The starting design is an antibody Fv that sits against a helix and the neighbouring strands of UPF0145 protein CL443_05510, from Actinomycetota. Nothing here has been assayed: the structures and all effects on binding are a model's predictions.

Target: MELFTIDNISGTPIGLVTGSTIKTKDIVKDIGAGLKGLVGGKLGSYEKLMEEARSEAIEKMISQAEAVGANAIVGVRFESTEVAAGAAEILAYGTAVKR

Starting design: VH: QVQLQQSGAELVKPGASVKLSCKASGYTFTDYTIYWVKQRPGQGLEWIGEIMPKYILANFNEKFKSKATLTVDKSSSTAYMQLSSLTSEDSAVYYCTRRGPGDYWGQGTLVTVSA VL: DIQMTQSPASLSVSVGETVTITCRASENIGFFFAWYQQKQGKSPQLLVYAASYLEDGVPSRFSGSGSGTQYSLKINSLQSEDFGSYYCQHRNVGTNTFGGGTKLEIK

Computed backbone of the complex, before any changes:
Amino acid sequence: MELFTIDNISGTPIGLVTGSTIKTKDIVKDIGAGLKGLVGGKLGSYEKLMEEARSEAIEKMISQAEAVGANAIVGVRFESTEVAAGAAEILAYGTAVKR
Amino acid sequence: QVQLQQSGAELVKPGASVKLSCKASGYTFTDYTIYWVKQRPGQGLEWIGEIMPKYILANFNEKFKSKATLTVDKSSSTAYMQLSSLTSEDSAVYYCTRRGPGDYWGQGTLVTVSA
Amino acid sequence: DIQMTQSPASLSVSVGETVTITCRASENIGFFFAWYQQKQGKSPQLLVYAASYLEDGVPSRFSGSGSGTQYSLKINSLQSEDFGSYYCQHRNVGTNTFGGGTKLEIK
């Protein structure tokens, strides 16, 4: 699966595909507690958690593109938003294309 | 030259188990989901479940969760489906197929459950 | 689970006729939809992916249409090689449902 941030490539445009991950209060609370204890050592754990969240969203988006017969996704973007008190969504989306 | 080669026909007794194989070639096995389909004689297609070889992660049709177990062997590029506690309702042709771009199906494996 | 209601269950037609097979989804499934042909004794073959796109090598007399919950497969100027069974499918991650099938018989 090839991913592009550009909005168009040669191929058949299939349609919107998405992948999301919701992070709950318990995960955010654990990160917050870690930051209070130590400065440099806790930033690495926070970075790793955020990398995992983005990768999970990407993998879900890729899996959806696979299900509709795509081999590329264009216009790939990420969004994060609070969906409820103590819960945030990380969303990946793009247009599935068959090249 | 993507190919899915399935194991040969099985004749088994009620209550036994059977393990069917689906050997993939012509592509990177871990890049694509394999899913399994049941077809009883003269009947339609039923989705059993899927397995993502990269993560060894399976999802099932609820109807088949207690019947089927899906596994892979990455080194041989082979997917397996084990059917347990066989009854006459399990007599069918079973297909493996690759999800993703293109259309690739195995030739099917006939399972006959006979007393 | 998503259910796919396919009609008709069987159809007997002559070569040269135009046929339409329909499929209704129990909820909105968008373009996560495909059509298959299965000839007797053979594996299913993909005809239409993403509701409306023909798979490579499929004759242009086949066409898929629809969105939301209503989908159709149309075969213009039926040929003798088109007899067999046809299935609709909802396909998405972790969810896959086939319609009950349509047996297309040549008169």
């Amino acid at each position: 699966m090839e991913l592009f941030t550009i909005d168009n490539i040669s191929g058949t445009p299939i349609g919107l595909v998405t992948g999301s991950t919701i992070k709950t209060k318990d995960i955010v609370k654990d990160i917050g507690a870690g930051l209070k204890g130590l400065v440099g050592g806790k930033l690495g754990s926070y970075e790793k958690l955020m990398e995992e969240a983005r990768s999970e969203a990407i993998e879900k988006m890729i899996s959806q593109a696979e299900a509709v017969g795509a081999n590329a996704i264009v216009g790939v973007r990420f969004e994060s938003t609070e969906v409820a008190a103590g819960a945030a969504e990380i969303l990946a989306y793009g247009t599935a294309v068959k090249r | 030259q993507v190919q899915l080669q399935q194991s040969g026909a099985e004749l088994v007794k009620p209550g036994a188990s059977v393990k069917l194989s689906c050997k993939a070639s012509g592509y990177t096995f871990t890049d694509y989901t394999i899913y399994w389909v049941k077809q009883r004689p003269g009947q339609g297609l039923e989705w059993i479940g899927e397995i993502m070889p990269k993560y060894i992660l399976a999802n099932f049709n609820e109807k088949f969760k207690s019947k089927a177990t899906l596994t892979v062997d990455k080194s041989s590029s082979t997917a397996y489906m084990q059917l347990s506690s066989l009854t006459s309702e399990d007599s069918a042709v079973y297909y493996c197929t690759r999800r993703g771009p293109g259309d690739y199906w195995g030739q099917g494996t006939l399972v006959t459950v006979s007393a | 689970d998503i259910q796919m209601t396919q009609s008709p269950a069987s159809l007997s037609v002559s070569v040269g006729e135009t046929v339409t097979i329909t499929c209704r989804a129990s909820e909105n499934i968008g373009f996560f939809f495909a059509w298959y042909q299965q000839k007797q004794g053979k594996s299913p073959q993909l005809l239409v992916y993403a509701a409306s796109y023909l798979e490579d090598g499929v004759p242009s007399r086949f066409s898929g249409s629809g969105s939301g919950t209503q989908y159709s497969l149309k075969i213009n100027s039926l040929q003798s090689e088109d007899f067999g069974s046809y299935y609709c499918q909802h396909r998405n991650v972790g969810t896959n449902t086939f319609g009950g099938g349509t047996k297309l018989e040549i008169k």

Numbering is sequential along each chain, and antibody residues are marked VH or VL. On the target helix, Glu66 forms a salt bridge with VH Arg99 and hydrogen bonds with VH Thr33 and VH Gly100. VL Phe31 and VL Phe32 cover a hydrophobic patch around target Ile14 and Val68. Each variant is compared with the best design so far, the incumbent.

One would expect the VL Arg91His variant to bind more weakly than the starting design. The CDR-L3 arginine donates a hydrogen bond to the backbone of target Ala67. Histidine may be too short to do so, but the variant cannot be placed reliably.

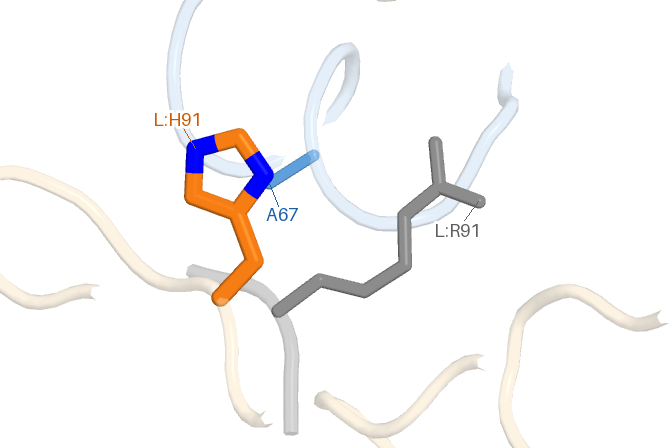
VL Arg91His beside target Ala67, with the old side chain gray, the new one orange and the target blue. In every panel, a dashed line is a polar contact in that particular model; a bond that most other predictions lack is treated as absent in the text.

In the modelled complex, VL Ala50Thr is predicted to bind less favorably than the incumbent. The CDR-L2 alanine just grazes target Ile14 and Val68. A branched, polar replacement may fit poorly there, although no dependable pose emerges to show it.

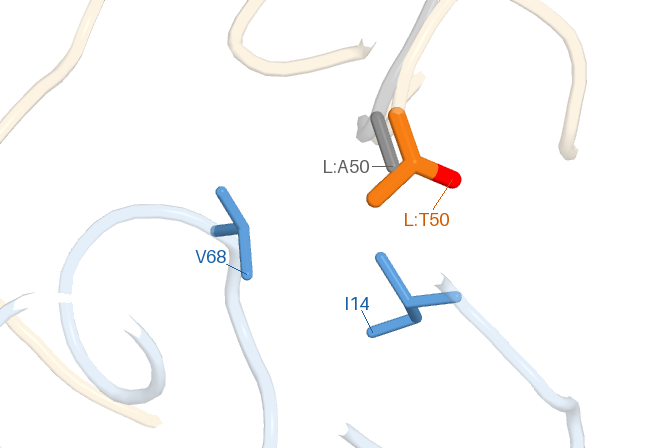
VL Ala50Thr laid onto the earlier design's pose, with target Ile14 and Val68.

Against the incumbent, VL Tyr49Trp ties on predicted affinity. The framework tyrosine lies against target Ile14 and Lys98. The larger indole keeps both contacts and reaches Thr12 without evident benefit, so tyrosine stays.

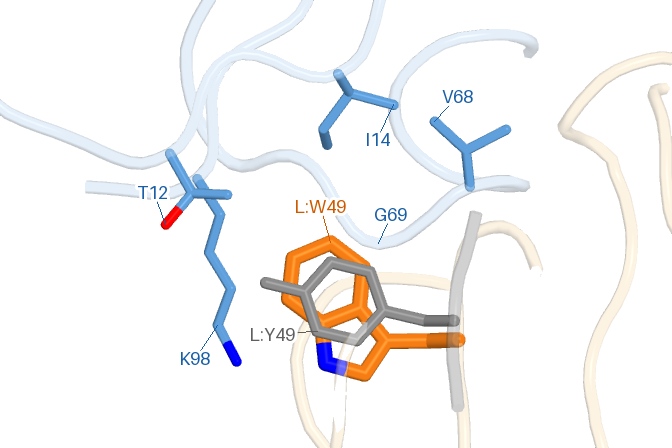
VL Tyr49Trp with target Thr12, Ile14 and Lys98.

VH Thr33Lys + VH Pro101Ile + VL Tyr53Ile is expected to weaken binding. In the incumbent, the threonine hydrogen-bonds to target Glu66, the CDR-H3 proline rests on Gly69, Ala70 and Asn71, and the tyrosine touches Thr12 and bonds to the Pro13 backbone. The variant's pose is uncertain, and no single mutation can be blamed.

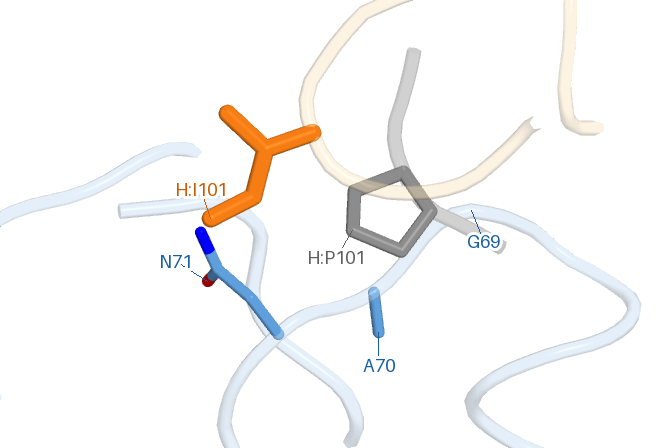
VH Pro101Ile with target Gly69, Ala70 and Asn71.

In simulations of the complex, VH Tyr32His is predicted to bind more favorably than the incumbent. The CDR-H1 tyrosine hardly meets target Glu66, whereas histidine lies against it and forms a hydrogen bond. The smaller ring probably puts a donor where the glutamate can use it. This variant becomes the incumbent.

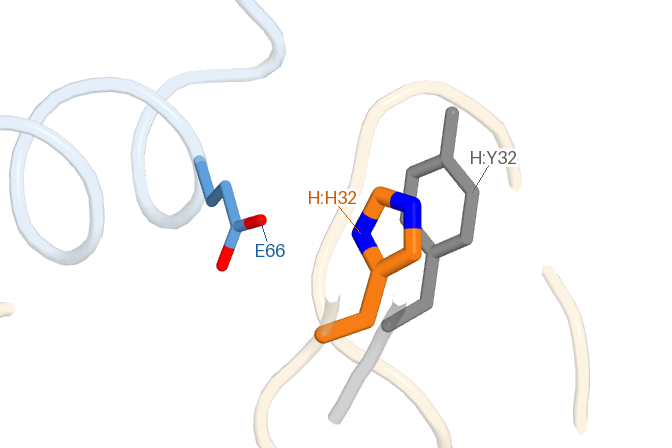
VH Tyr32His with target Glu66.

Against this new incumbent, VH Met52Arg wins on computed affinity and is also kept. The CDR-H2 methionine only brushes target Glu59 and Ser63. Arginine forms salt bridges with Glu59 and Glu66 and hydrogen-bonds to Ser63 between them, while VH Thr33 picks up hydrogen bonds to Glu66. A long cationic side chain seems well suited to two carboxylates on one helical face.

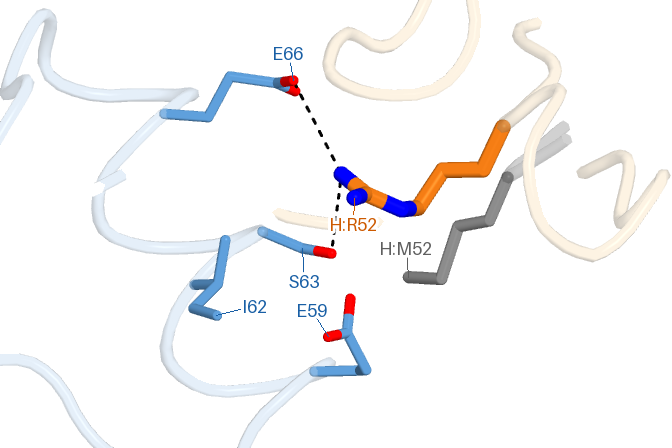
VH Met52Arg with target Glu59, Ser63 and Glu66.

One would expect VH Asp31Arg to bind more weakly than the incumbent. Either residue at this CDR-H1 position makes only glancing contact with target Glu66, so the positive charge earns no salt bridge. The backbone hydrogen bond between VH Gly100 and Glu66 disappears, though that need not be the cause.

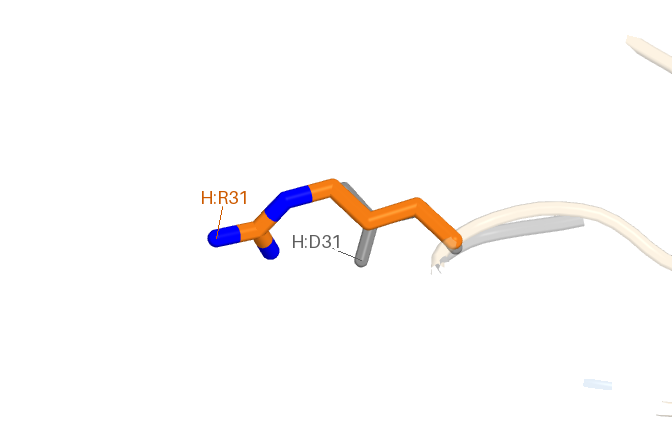
Close-up of VH Asp31Arg, with no target residue near enough to draw.

In simulations, VH Tyr55Arg is predicted to bind about as favorably as the incumbent and is not adopted. The CDR-H2 tyrosine leans on target Glu59, and arginine touches both Glu56 and Glu59 without forming a salt bridge. VH Arg52 loses its packing against Ser63, and the VH Gly100 hydrogen bond goes again, here at no net cost.

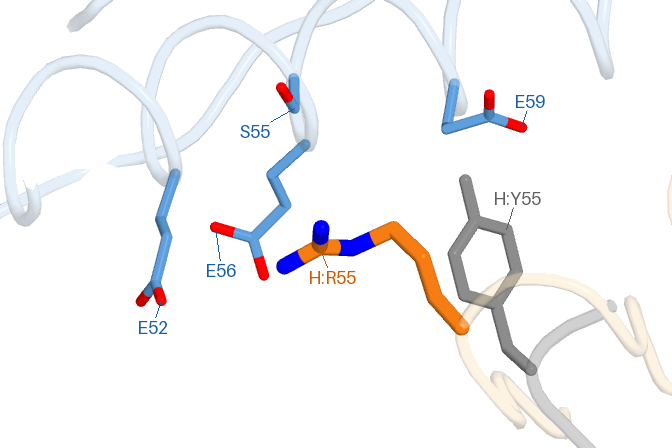
VH Tyr55Arg with target Glu56 and Glu59.

VH Tyr55Lys ties with the incumbent on predicted affinity, and tyrosine remains. Lysine gives up the ring's contact with target Glu59 and scarcely reaches Ser55. Merely placing a cation near acidic residues appears insufficient.

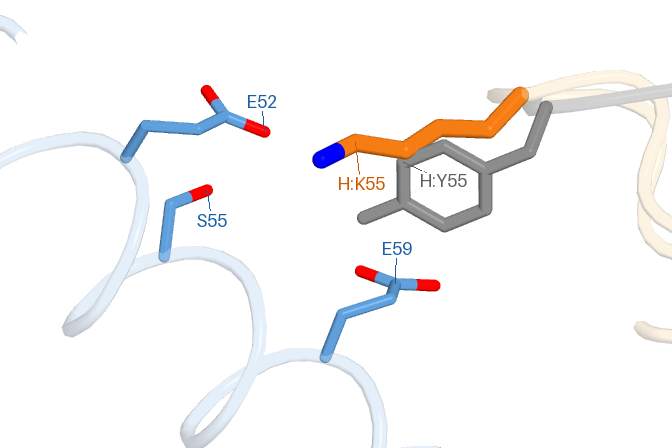
VH Tyr55Lys with target Glu52, Ser55 and Glu59.

The VH Arg52Ile variant is expected to bind less tightly than the incumbent. Isoleucine loses the salt bridges to target Glu59 and Glu66 and the hydrogen bond to Ser63, which it only skims. A short hydrocarbon presumably offers little to this polar surface.

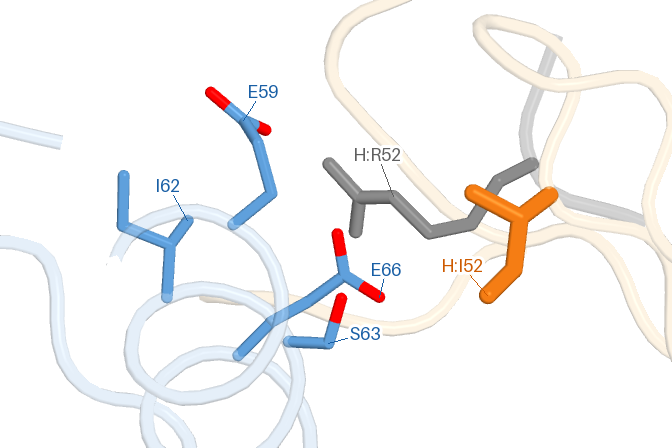
VH Arg52Ile with target Glu59, Ser63 and Glu66.

In the modelled complex, VL Tyr53Phe binds about as well as the incumbent, which is retained. Removing this CDR-L2 hydroxyl removes the hydrogen bond to the backbone of target Pro13. The ring stays on Thr12 and adds contact with Ile14, which may compensate.

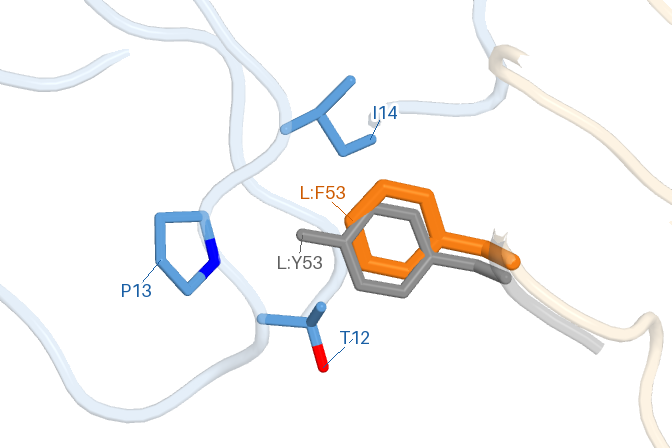
VL Tyr53Phe with target Thr12, Pro13 and Ile14.

Against the incumbent, VH Leu57Trp + VL Val93Ile + VL Thr95Val wins on predicted affinity. The CDR-H2 leucine has no lasting contact, whereas tryptophan lies across target Glu56, Glu59 and Lys60. In CDR-L3, isoleucine keeps valine's contacts with Ser63 and Gln64 and adds Lys60, while VL position 95 remains disengaged.

The added packing along the helix plausibly outweighs the loss of the VH Thr33 hydrogen bonds and of a salt bridge between VL Glu55 and target Lys98. All three mutations are carried forward, their separate contributions unknown.

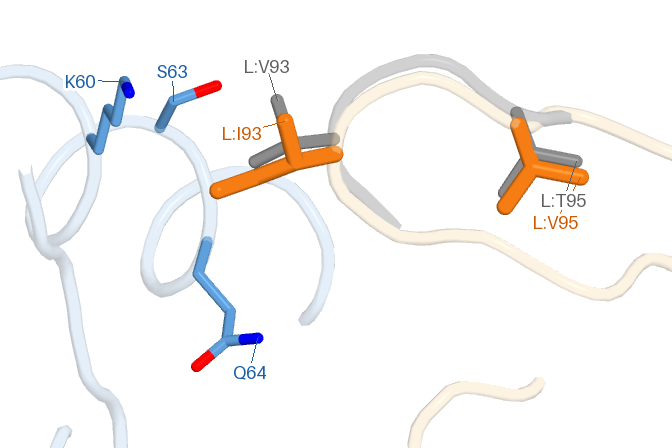
VL Val93Ile and VL Thr95Val with target Lys60, Ser63 and Gln64.

One would expect VH Tyr55Phe to bind about as tightly as the new incumbent. Phenylalanine preserves the tyrosine's contacts, now with target Glu56 and Glu59, and adds Ser55, while VH Lys54 settles against Glu59. The hydroxyl seems dispensable, but the incumbent stands.

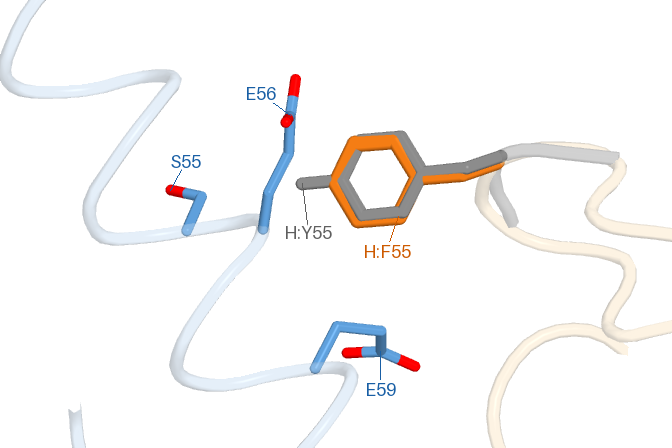
VH Tyr55Phe with target Ser55, Glu56 and Glu59.

In simulations, VH Asp31Arg + VH Tyr55Gly + VL Tyr49Leu is predicted to bind less favorably than the incumbent. Arginine still hardly meets target Glu66, glycine abandons Glu56 and Glu59, and leucine exchanges Lys98 for Val68. VH Lys54 gains packing against Glu59, but VH Arg52, VH Trp57 and VH Pro101 each lose some of theirs. The first mutation is unfavorable alone in an earlier background, but its share here cannot be separated.

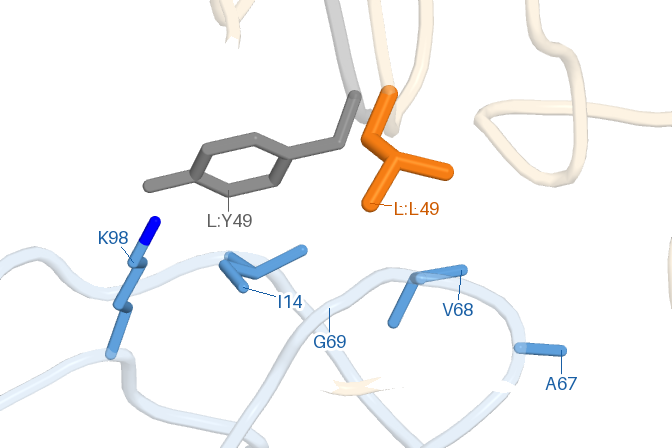
VL Tyr49Leu with target Ile14, Val68 and Lys98.

The reversion VH Arg52Met loses to the incumbent on computed affinity. Methionine still touches target Glu59, as VH Lys54 now does, but both salt bridges of the arginine and its Ser63 contact vanish, and VH Pro101 slips from Ala70. Together with the isoleucine result, this suggests that the position depends on charge pairing.

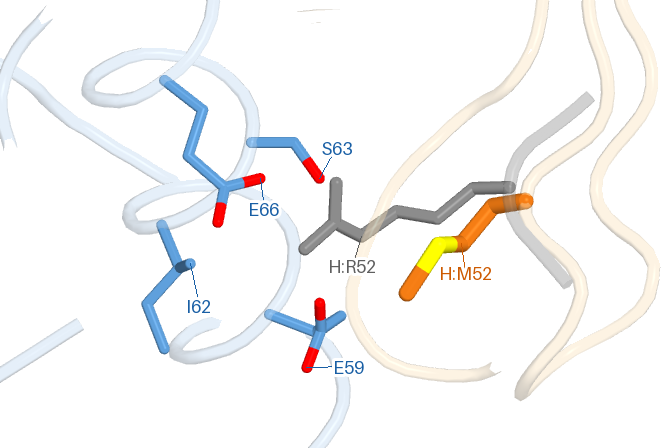
VH Arg52Met with target Glu59, Ser63 and Glu66.

VL Ala50Val is expected to bind more weakly than the incumbent. Valine presses against target Ile14 and Val68, which alanine only grazes, so the contacts alone do not explain the loss. Since threonine also fares worse, a β-branched side chain may crowd this site.

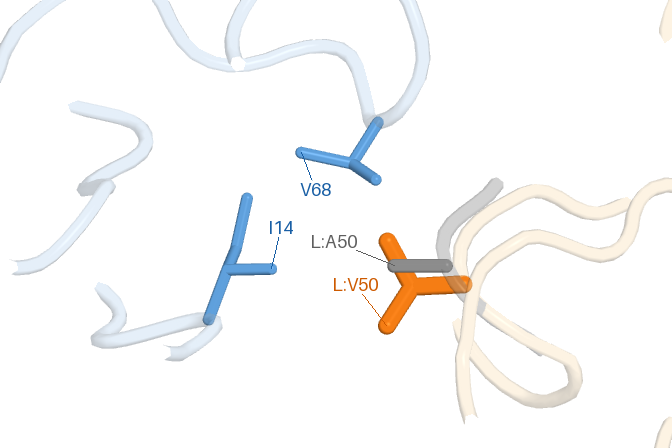
VL Ala50Val with target Ile14 and Val68.

The best design overall carries VH Tyr32His + VH Met52Arg + VH Leu57Trp + VL Val93Ile + VL Thr95Val. Its interface is confidently modelled, and it is predicted to bind far better than the starting design.

Final design: VH: QVQLQQSGAELVKPGASVKLSCKASGYTFTDHTIYWVKQRPGQGLEWIGEIRPKYIWANFNEKFKSKATLTVDKSSSTAYMQLSSLTSEDSAVYYCTRRGPGDYWGQGTLVTVSA VL: DIQMTQSPASLSVSVGETVTITCRASENIGFFFAWYQQKQGKSPQLLVYAASYLEDGVPSRFSGSGSGTQYSLKINSLQSEDFGSYYCQHRNIGVNTFGGGTKLEIK

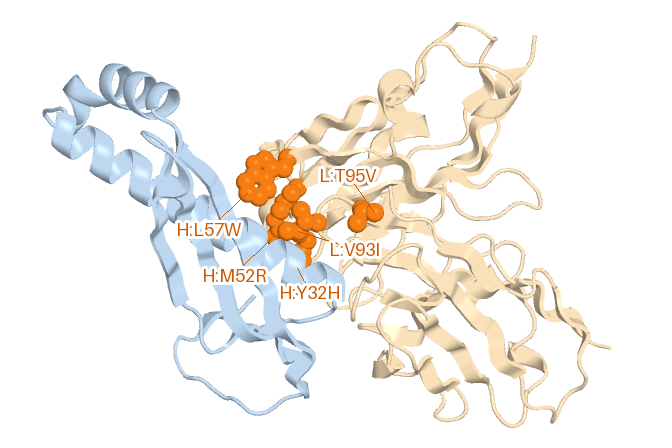
The final complex, with the target pale blue, the binder pale orange and the mutated side chains as orange spheres.

The predictions favor a binder that pairs directly with the glutamates of the target helix: arginine at VH 52 spanning Glu59 and Glu66, supported by VH Lys54 at Glu59, and histidine at VH 32 hydrogen-bonding to Glu66. They also favor broad packing around target Lys60, supplied by VH Trp57 and VL Ile93, although these are assessed only together with VL Val95. The best design keeps VL Phe31 and VL Phe32 over the hydrophobic patch, VL Arg91 at the backbone of target Ala67, and VH Arg99 and VH Pro101 around the end of the helix.

VL 49 and VL 53 accept another aromatic, and VH 55 accepts aromatic or long basic residues, without predicted gain. The changes to avoid are a nonpolar residue at VH 52, β-branching at VL 50, histidine at VL 91, and arginine at VH 31, where the charge finds no partner on the target.